Reshaping a nanobody against 3-hydroxyacyl-ACP dehydratase

The starting design was a nanobody (VHH) that lay across helices, strands and loops of the 3-hydroxyacyl-ACP dehydratase from Flavihumibacter, using its framework as well as its three CDR loops. All structures and binding outcomes described here were computed, and none was measured.

Target sequence: MILTGDFFTMQTLDKGDGMVKAGLLWNAEHPIFKGHFPGQPVVPGVCMIQLIQETLEQALDKPVQLISSSQIKFLHVIDPHQFPATDLLIQYSVNAMGTYQVSSTLQLGNTTFLKMNAVFSA

Starting nanobody: QVQLQESGGGLVQAGGSLRLSCAASGSIFRLRNFGWYRQAPGKQRELVAVIASGGTIYADSVKGRFTISRDNAKNTVYLQMDSLRPEDTAVYYCNAIRLSRSGSSYWGQGTQVTVSS

Predicted complex (target, then binder):
Amino acid sequence: MILTGDFFTMQTLDKGDGMVKAGLLWNAEHPIFKGHFPGQPVVPGVCMIQLIQETLEQALDKPVQLISSSQIKFLHVIDPHQFPATDLLIQYSVNAMGTYQVSSTLQLGNTTFLKMNAVFSA
Amino acid sequence: QVQLQESGGGLVQAGGSLRLSCAASGSIFRLRNFGWYRQAPGKQRELVAVIASGGTIYADSVKGRFTISRDNAKNTVYLQMDSLRPEDTAVYYCNAIRLSRSGSSYWGQGTQVTVSS
């Protein structure tokens, strides 16, 4: 875990039936935000990808590796002062080859920040 | 000391192509997480593309037209921009992020891309 417990805190984690729901509390004072962007902190896209991987690894209790991301939609920026907490929903299926087809949504109420379709391997 | 250096910007007609380069120092290139961002006048800086060890990601506005890639031998990340539109006009910035407890964000100086109609 690189970001979990440092860049954000995972306040809740519920899992079952190919579904993972996580409550995330951003660390608005994290040094990454000083450079991304000075004067206006925004959660970086690479951090969203990494935290999805870490959340999936925690839910599956095993390491996974991102193979590809076929679609990503950045629908609303996350300023951690304006949105100190957000919810992550992961839906996944696994094929016989051990490859995970993953759909992720980062949201708060009716606001969607990111939707991402990705493929992971274990 | 220059850690990221963009080049390849310029003036191009709509429908044209440009290739941006981001030369990175060896230590920064080993971070493996690179992005291209752009900022148009009066707008916030926005993500264009990311390349990480597990894959690439594109903003919807550029998907199918832009391609991010890397050349490990030259410590360089590229953005190939095809089918350019006037709304692609912006300063383009290369970015690297250290994913760690002492993490930080590294930026180049930017390169201007201007697409004329």

Residues are numbered sequentially along each chain, not by an antibody scheme. In CDR1, N33 rested against target V46, while I57 of CDR2 met target I49, S69 and I72. CDR3 placed I97 against target I32, P44 and V46, and L99 against target Q50. From the framework, Y37, R45 and W107 covered the target loop running from G35 to F37.

The first mutant, G55→V in CDR2, was expected to enhance affinity. Glycine had only grazed target I67, whereas valine settled against L66 on the same strand. Its branched hydrocarbon side chain probably covered surface that glycine could not reach. This mutant became the current lead.

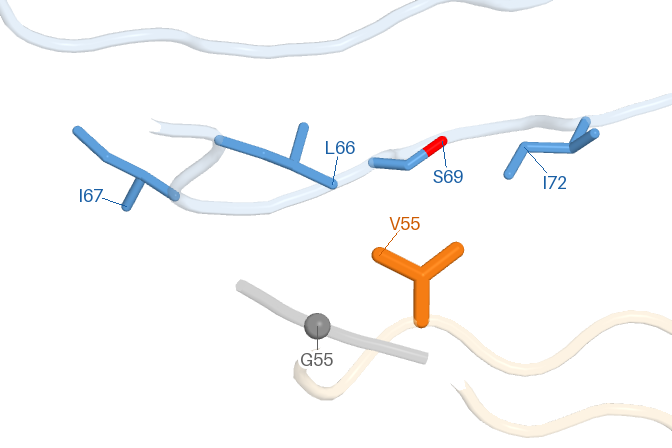
G55→V near target L66 and I67, with the old residue in gray, the new one in orange and target residues in blue. Throughout, dashed lines are the polar contacts of just the one model drawn; the text counts only contacts that most of the models share.

The CDR3 substitution I97→G was strongly disfavored by the calculation and was dropped. Isoleucine had lain against target P44 and V46, and without it the nanobody could not be placed reliably. Glycine likely left this nonpolar patch uncovered and may also have loosened the base of CDR3.

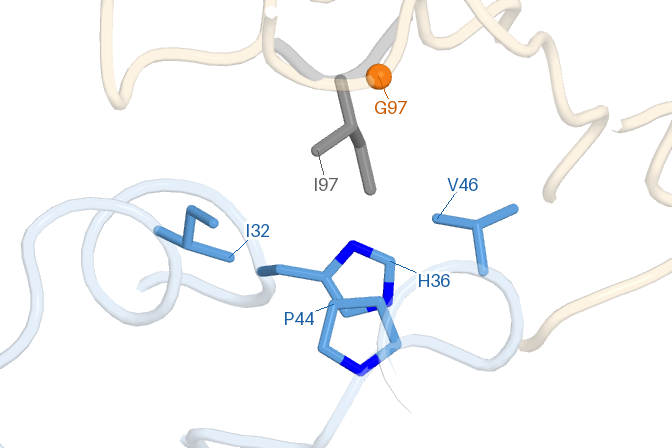
I97→G laid onto the earlier pose, with target I32, P44 and V46.

N33→D + L99→F, in CDR1 and CDR3, was far inferior by the score, so the current lead stood. In that lead, N33 had no consistent partner and L99 leaned on target Q50. The mutant had no dependable modelled position, and the effect of the new charge could not be separated from that of the larger ring.

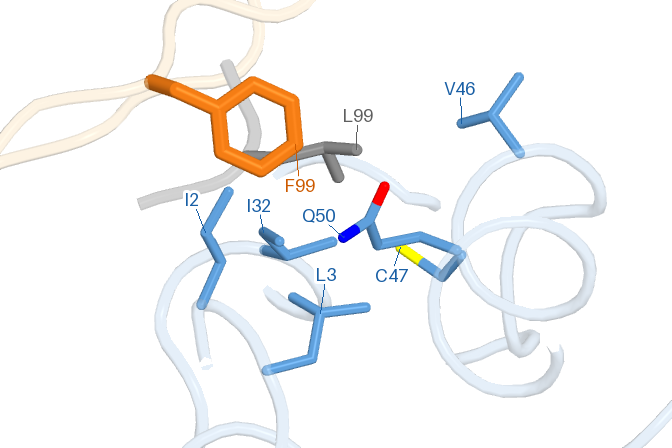
L99→F laid onto the earlier pose, with target L3, V46 and Q50.

With V55→E, the nanobody was expected to lose affinity. Valine's contact with target L66 gave way to an uncertain binding arrangement. A carboxylate is costly to withdraw from water, and it plausibly suited this leucine-bearing stretch of strand poorly. Valine stayed.

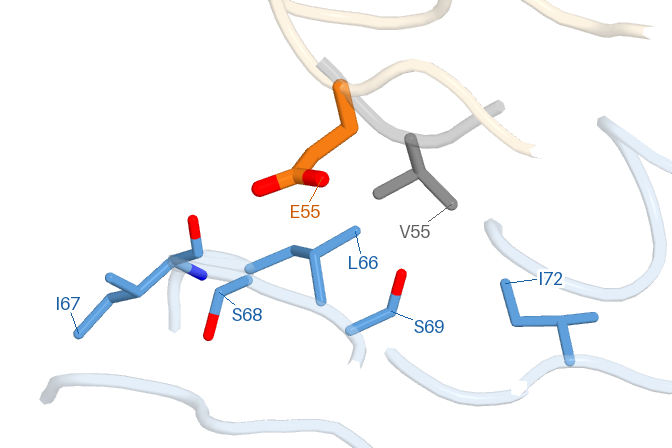
V55→E beside target L66, I67 and S68.

The calculation favored S105→T in CDR3, and it joined the current lead. Threonine kept serine's contact with target G35 and added a hydrogen bond to the backbone of target I32, although binder Y37 parted from target H36. The extra methyl group restricts side-chain rotation and may have steadied the hydroxyl in this setting.

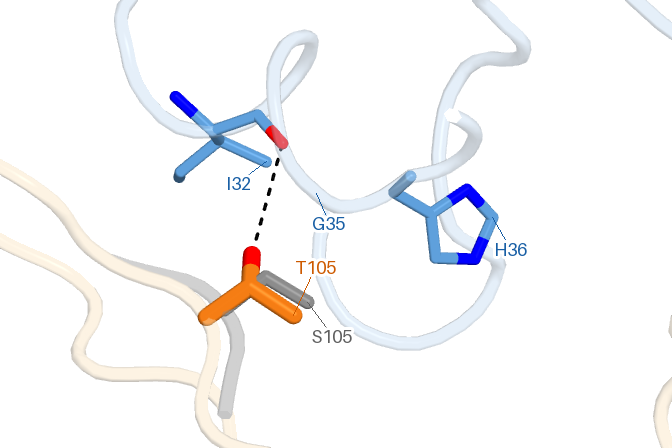
S105→T beside target I32, G35 and H36.

The pair N33→A + T105→Q was expected to reduce affinity sharply and was discarded. N33 had been touching target V46, and T105 had engaged target G35 and the I32 backbone, but no trustworthy placement emerged for the mutant. Alanine may have been too short or glutamine too long, and neither was tested alone.

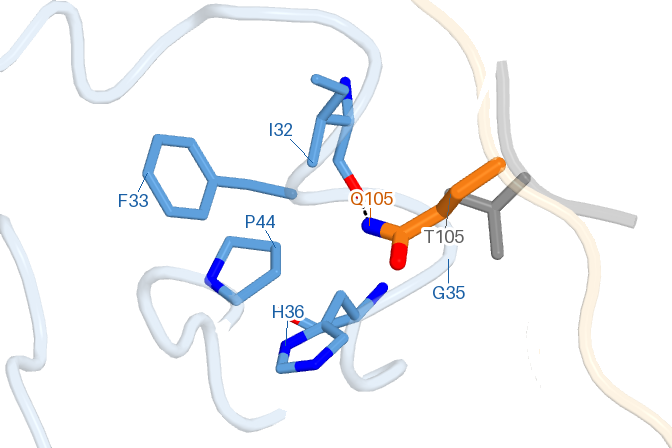
T105→Q beside target I32, G35 and H36.

A52→F in CDR2 was superior by the score and was carried forward. Alanine had reached only target V46. Phenylalanine spanned V46, I49 and Q50 on the target helix and L66 on the neighboring strand, suggesting that the ring filled a largely nonpolar space between them. Binder V55, I57 and K63 also gained strand contacts, while Y37 and Q44 lost contacts with the target loop.

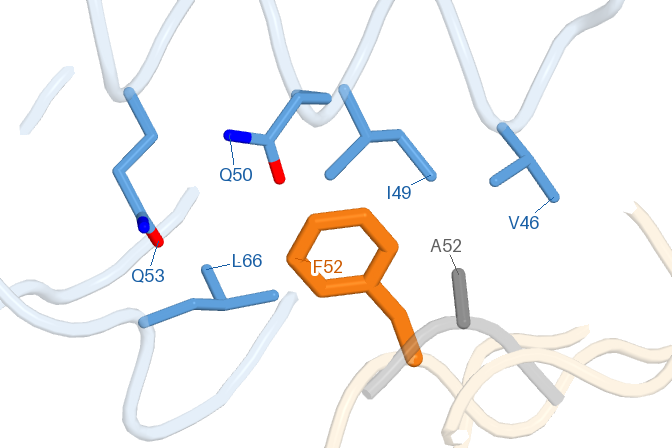
A52→F among target V46, I49, Q50 and L66.

The reversion T105→S left the score essentially unchanged. Serine stayed against target G35 but formed its hydrogen bond with target H36 instead of the I32 backbone. Either small hydroxyl side chain apparently could find a partner on this loop. The current lead retained threonine.

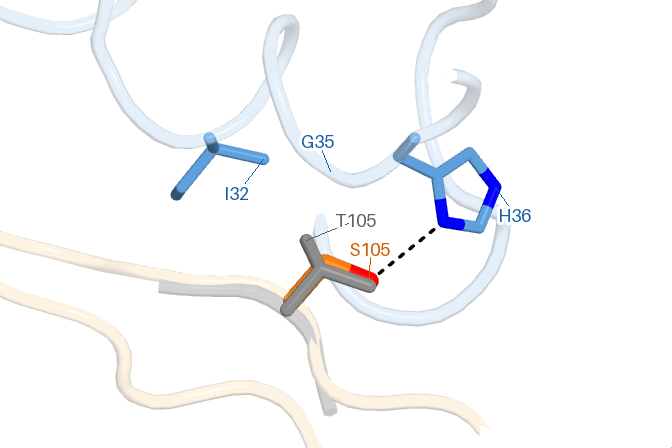
T105→S beside target I32, G35 and H36.

G103→R in CDR3 was disfavored by the calculation. Glycine had skimmed target H30, P31 and I32. Arginine lay along target I2, H30 and I32, hydrogen bonded to the I2 backbone and formed a salt bridge with D6. However, binder R101 lost target D6, and binder I97 and T105 lost their respective contact and hydrogen bond with target I32. The new interactions seemingly displaced more useful ones, and glycine was kept.

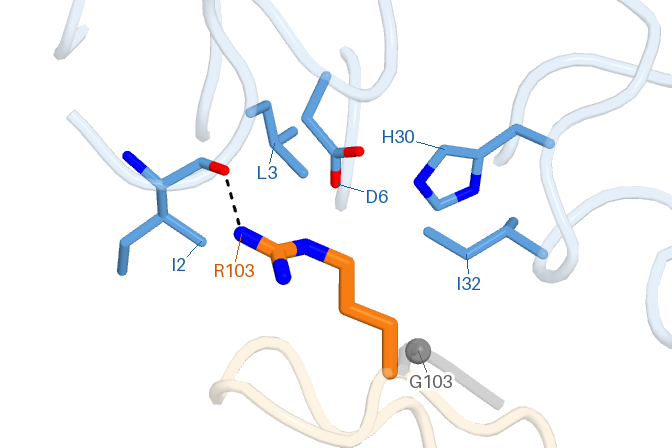
G103→R among target I2, D6, H30 and I32.

N33→D + S104→G was expected to enhance affinity and became the current lead. Locally little changed, since position 33 still rested on target V46 and position 104 still brushed target I32. Nearby, binder R32 gained a hydrogen bond to target Q50. An indirect adjustment of the loops was a possible cause, but neither substitution could be credited alone. Aspartate at 33 was evidently acceptable in this combination, despite its earlier showing with L99→F.

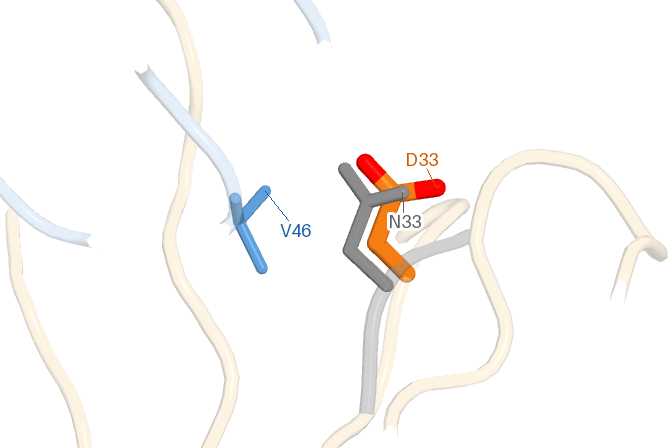
N33→D beside target V46.

The mutant S53→N + T105→S was superior by the score, and both substitutions were adopted. In CDR2, S53 had lacked a stable partner, and asparagine came just within reach of target Q65. S105 again exchanged the hydrogen bond to target I32 for one to H36. Elsewhere, binder D60 bonded to target Q71, and I97 and L99 closed onto target V46. The earlier neutrality of T105→S hinted at a role for asparagine, but the surrounding sequence had since changed.

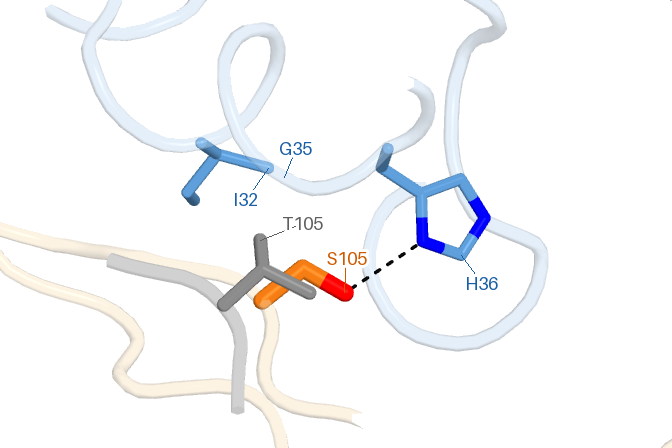
T105→S with target I32, G35 and H36.

F52→Y + G103→F was neither favored nor disfavored by the calculation, and the current lead was unchanged. Tyrosine preserved the ring's contacts and added hydrogen bonds to target Q50 and Q53. F103 pressed against target I2 and H30, replacing glycine's glancing contacts. These gains may have been offset as binder I97 lost target I32 and L99 lost target L3.

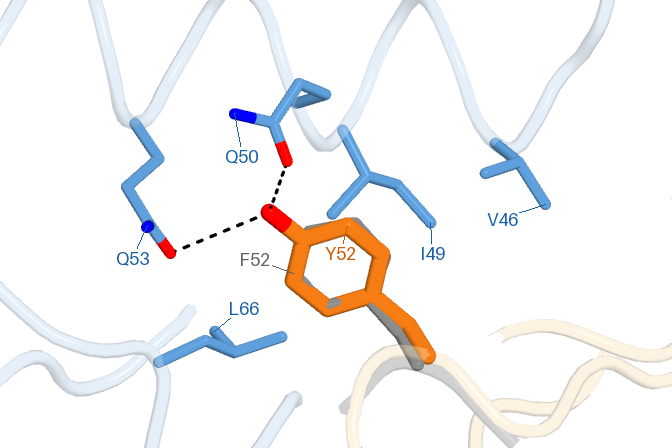
F52→Y among target V46, Q50, Q53 and L66.

I57→F in CDR2 was expected to reduce affinity and was not retained. Isoleucine had sat against target S69 and I72, and phenylalanine extended this patch to I49, L66 and M116. The wider contact did not explain the result. Binder D60 lost its hydrogen bond to target Q71 while Y37 gained loop contacts, so the ring may have shifted the nanobody unfavorably.

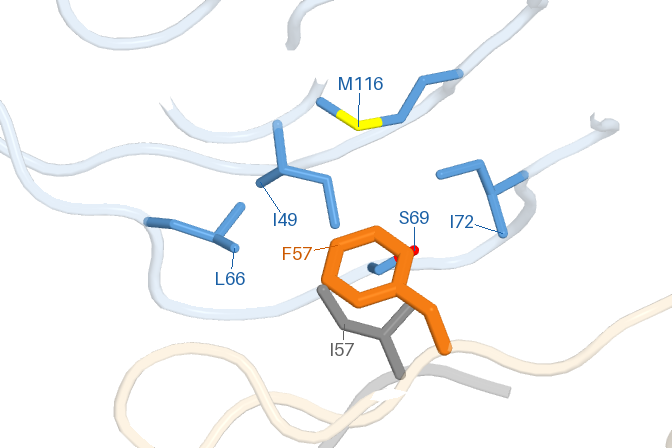
I57→F among target I49, S69, I72 and M116.

R32→K in CDR1 proved inferior by the score. Arginine had hydrogen bonded to target Q50, whereas lysine found no lasting partner, and binder I97 also slipped from target I32. Both residues are positive, so arginine's reach and hydrogen-bonding geometry probably mattered more than charge alone. Arginine remained.

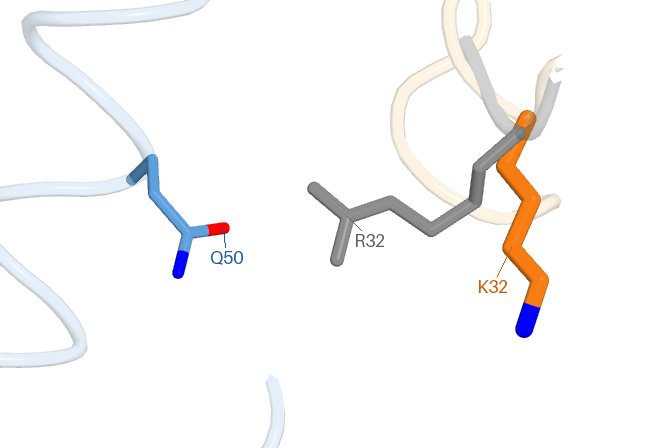
R32→K beside target Q50.

For V55→K, predicted affinity was about the same, and valine was kept. Valine had nestled against target L66 and I67, which lysine only brushed. Close nonpolar contact thus appeared dispensable here. Lysine's methylene chain may have offered some cover, and the contrast with glutamate suggested that the sign of the charge mattered.

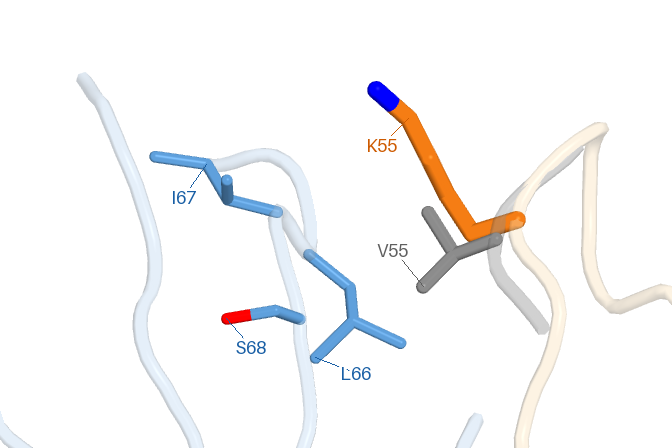
V55→K beside target L66, I67 and S68.

On its own, L99→F was disfavored by the calculation, so leucine stayed. Leucine had fitted against target L3, V46 and Q50. Phenylalanine added target I2 and C47, but binder I97 lost target V46, suggesting that the ring crowded its neighbor. Such crowding may also have contributed to the result for N33→D + L99→F.

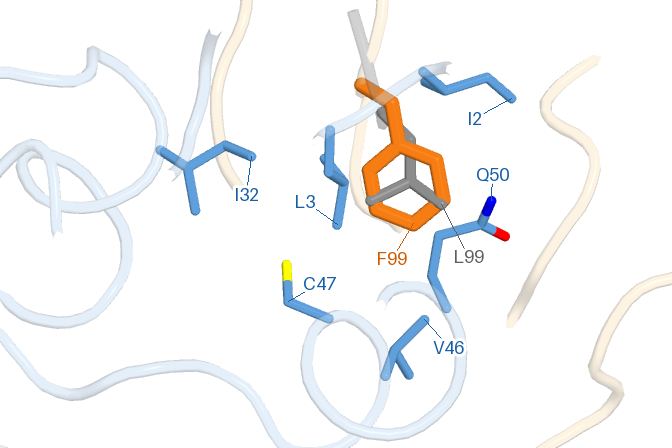
L99→F among target I2, L3, V46, C47 and Q50.

The best design overall was the lead established by S53→N + T105→S, which was far superior to the start by the score and had a confidently predicted interface. With position 105 back at serine, its net substitutions were N33→D + A52→F + S53→N + G55→V + S104→G.

Final nanobody: QVQLQESGGGLVQAGGSLRLSCAASGSIFRLRDFGWYRQAPGKQRELVAVIFNGVTIYADSVKGRFTISRDNAKNTVYLQMDSLRPEDTAVYYCNAIRLSRSGGSYWGQGTQVTVSS

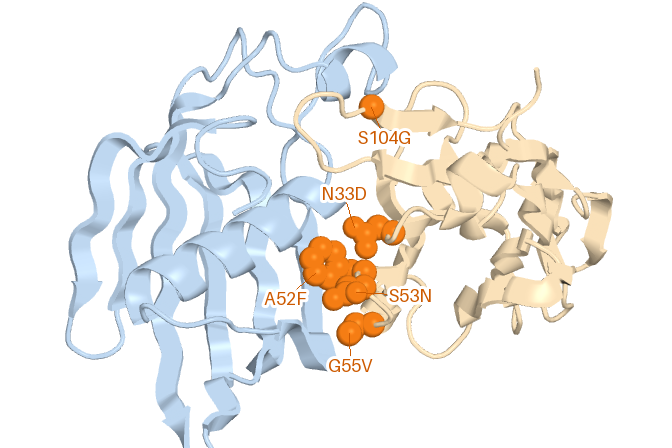
The final complex, with the target in pale blue, the nanobody in pale orange and side chains that differ from the start as orange spheres.

Against this target, the predictions favored nonpolar cover for the helix from V46 to Q50 and the adjacent strand. In the binder, that meant an aromatic ring at 52 and aliphatic side chains at 57, 97 and 99, with valine or, comparably, lysine at 55. Around this core they favored arginine at 32 to reach target Q50 and a small hydroxyl residue at 105 for the target loop from I32 to H36. Binder D33, N53 and G104 were favored only as members of pairs. Framework R45, L47, D60, K63 and W107 completed the interface but were never varied.

The predictions argued against glycine at 97, glutamate at 55, lysine at 32, arginine at 103, phenylalanine at 57 or 99, and alanine at 33 combined with glutamine at 105. Added bulk was favored where there appeared to be room, as at 52, but a larger set of contacts did not by itself mean higher predicted affinity.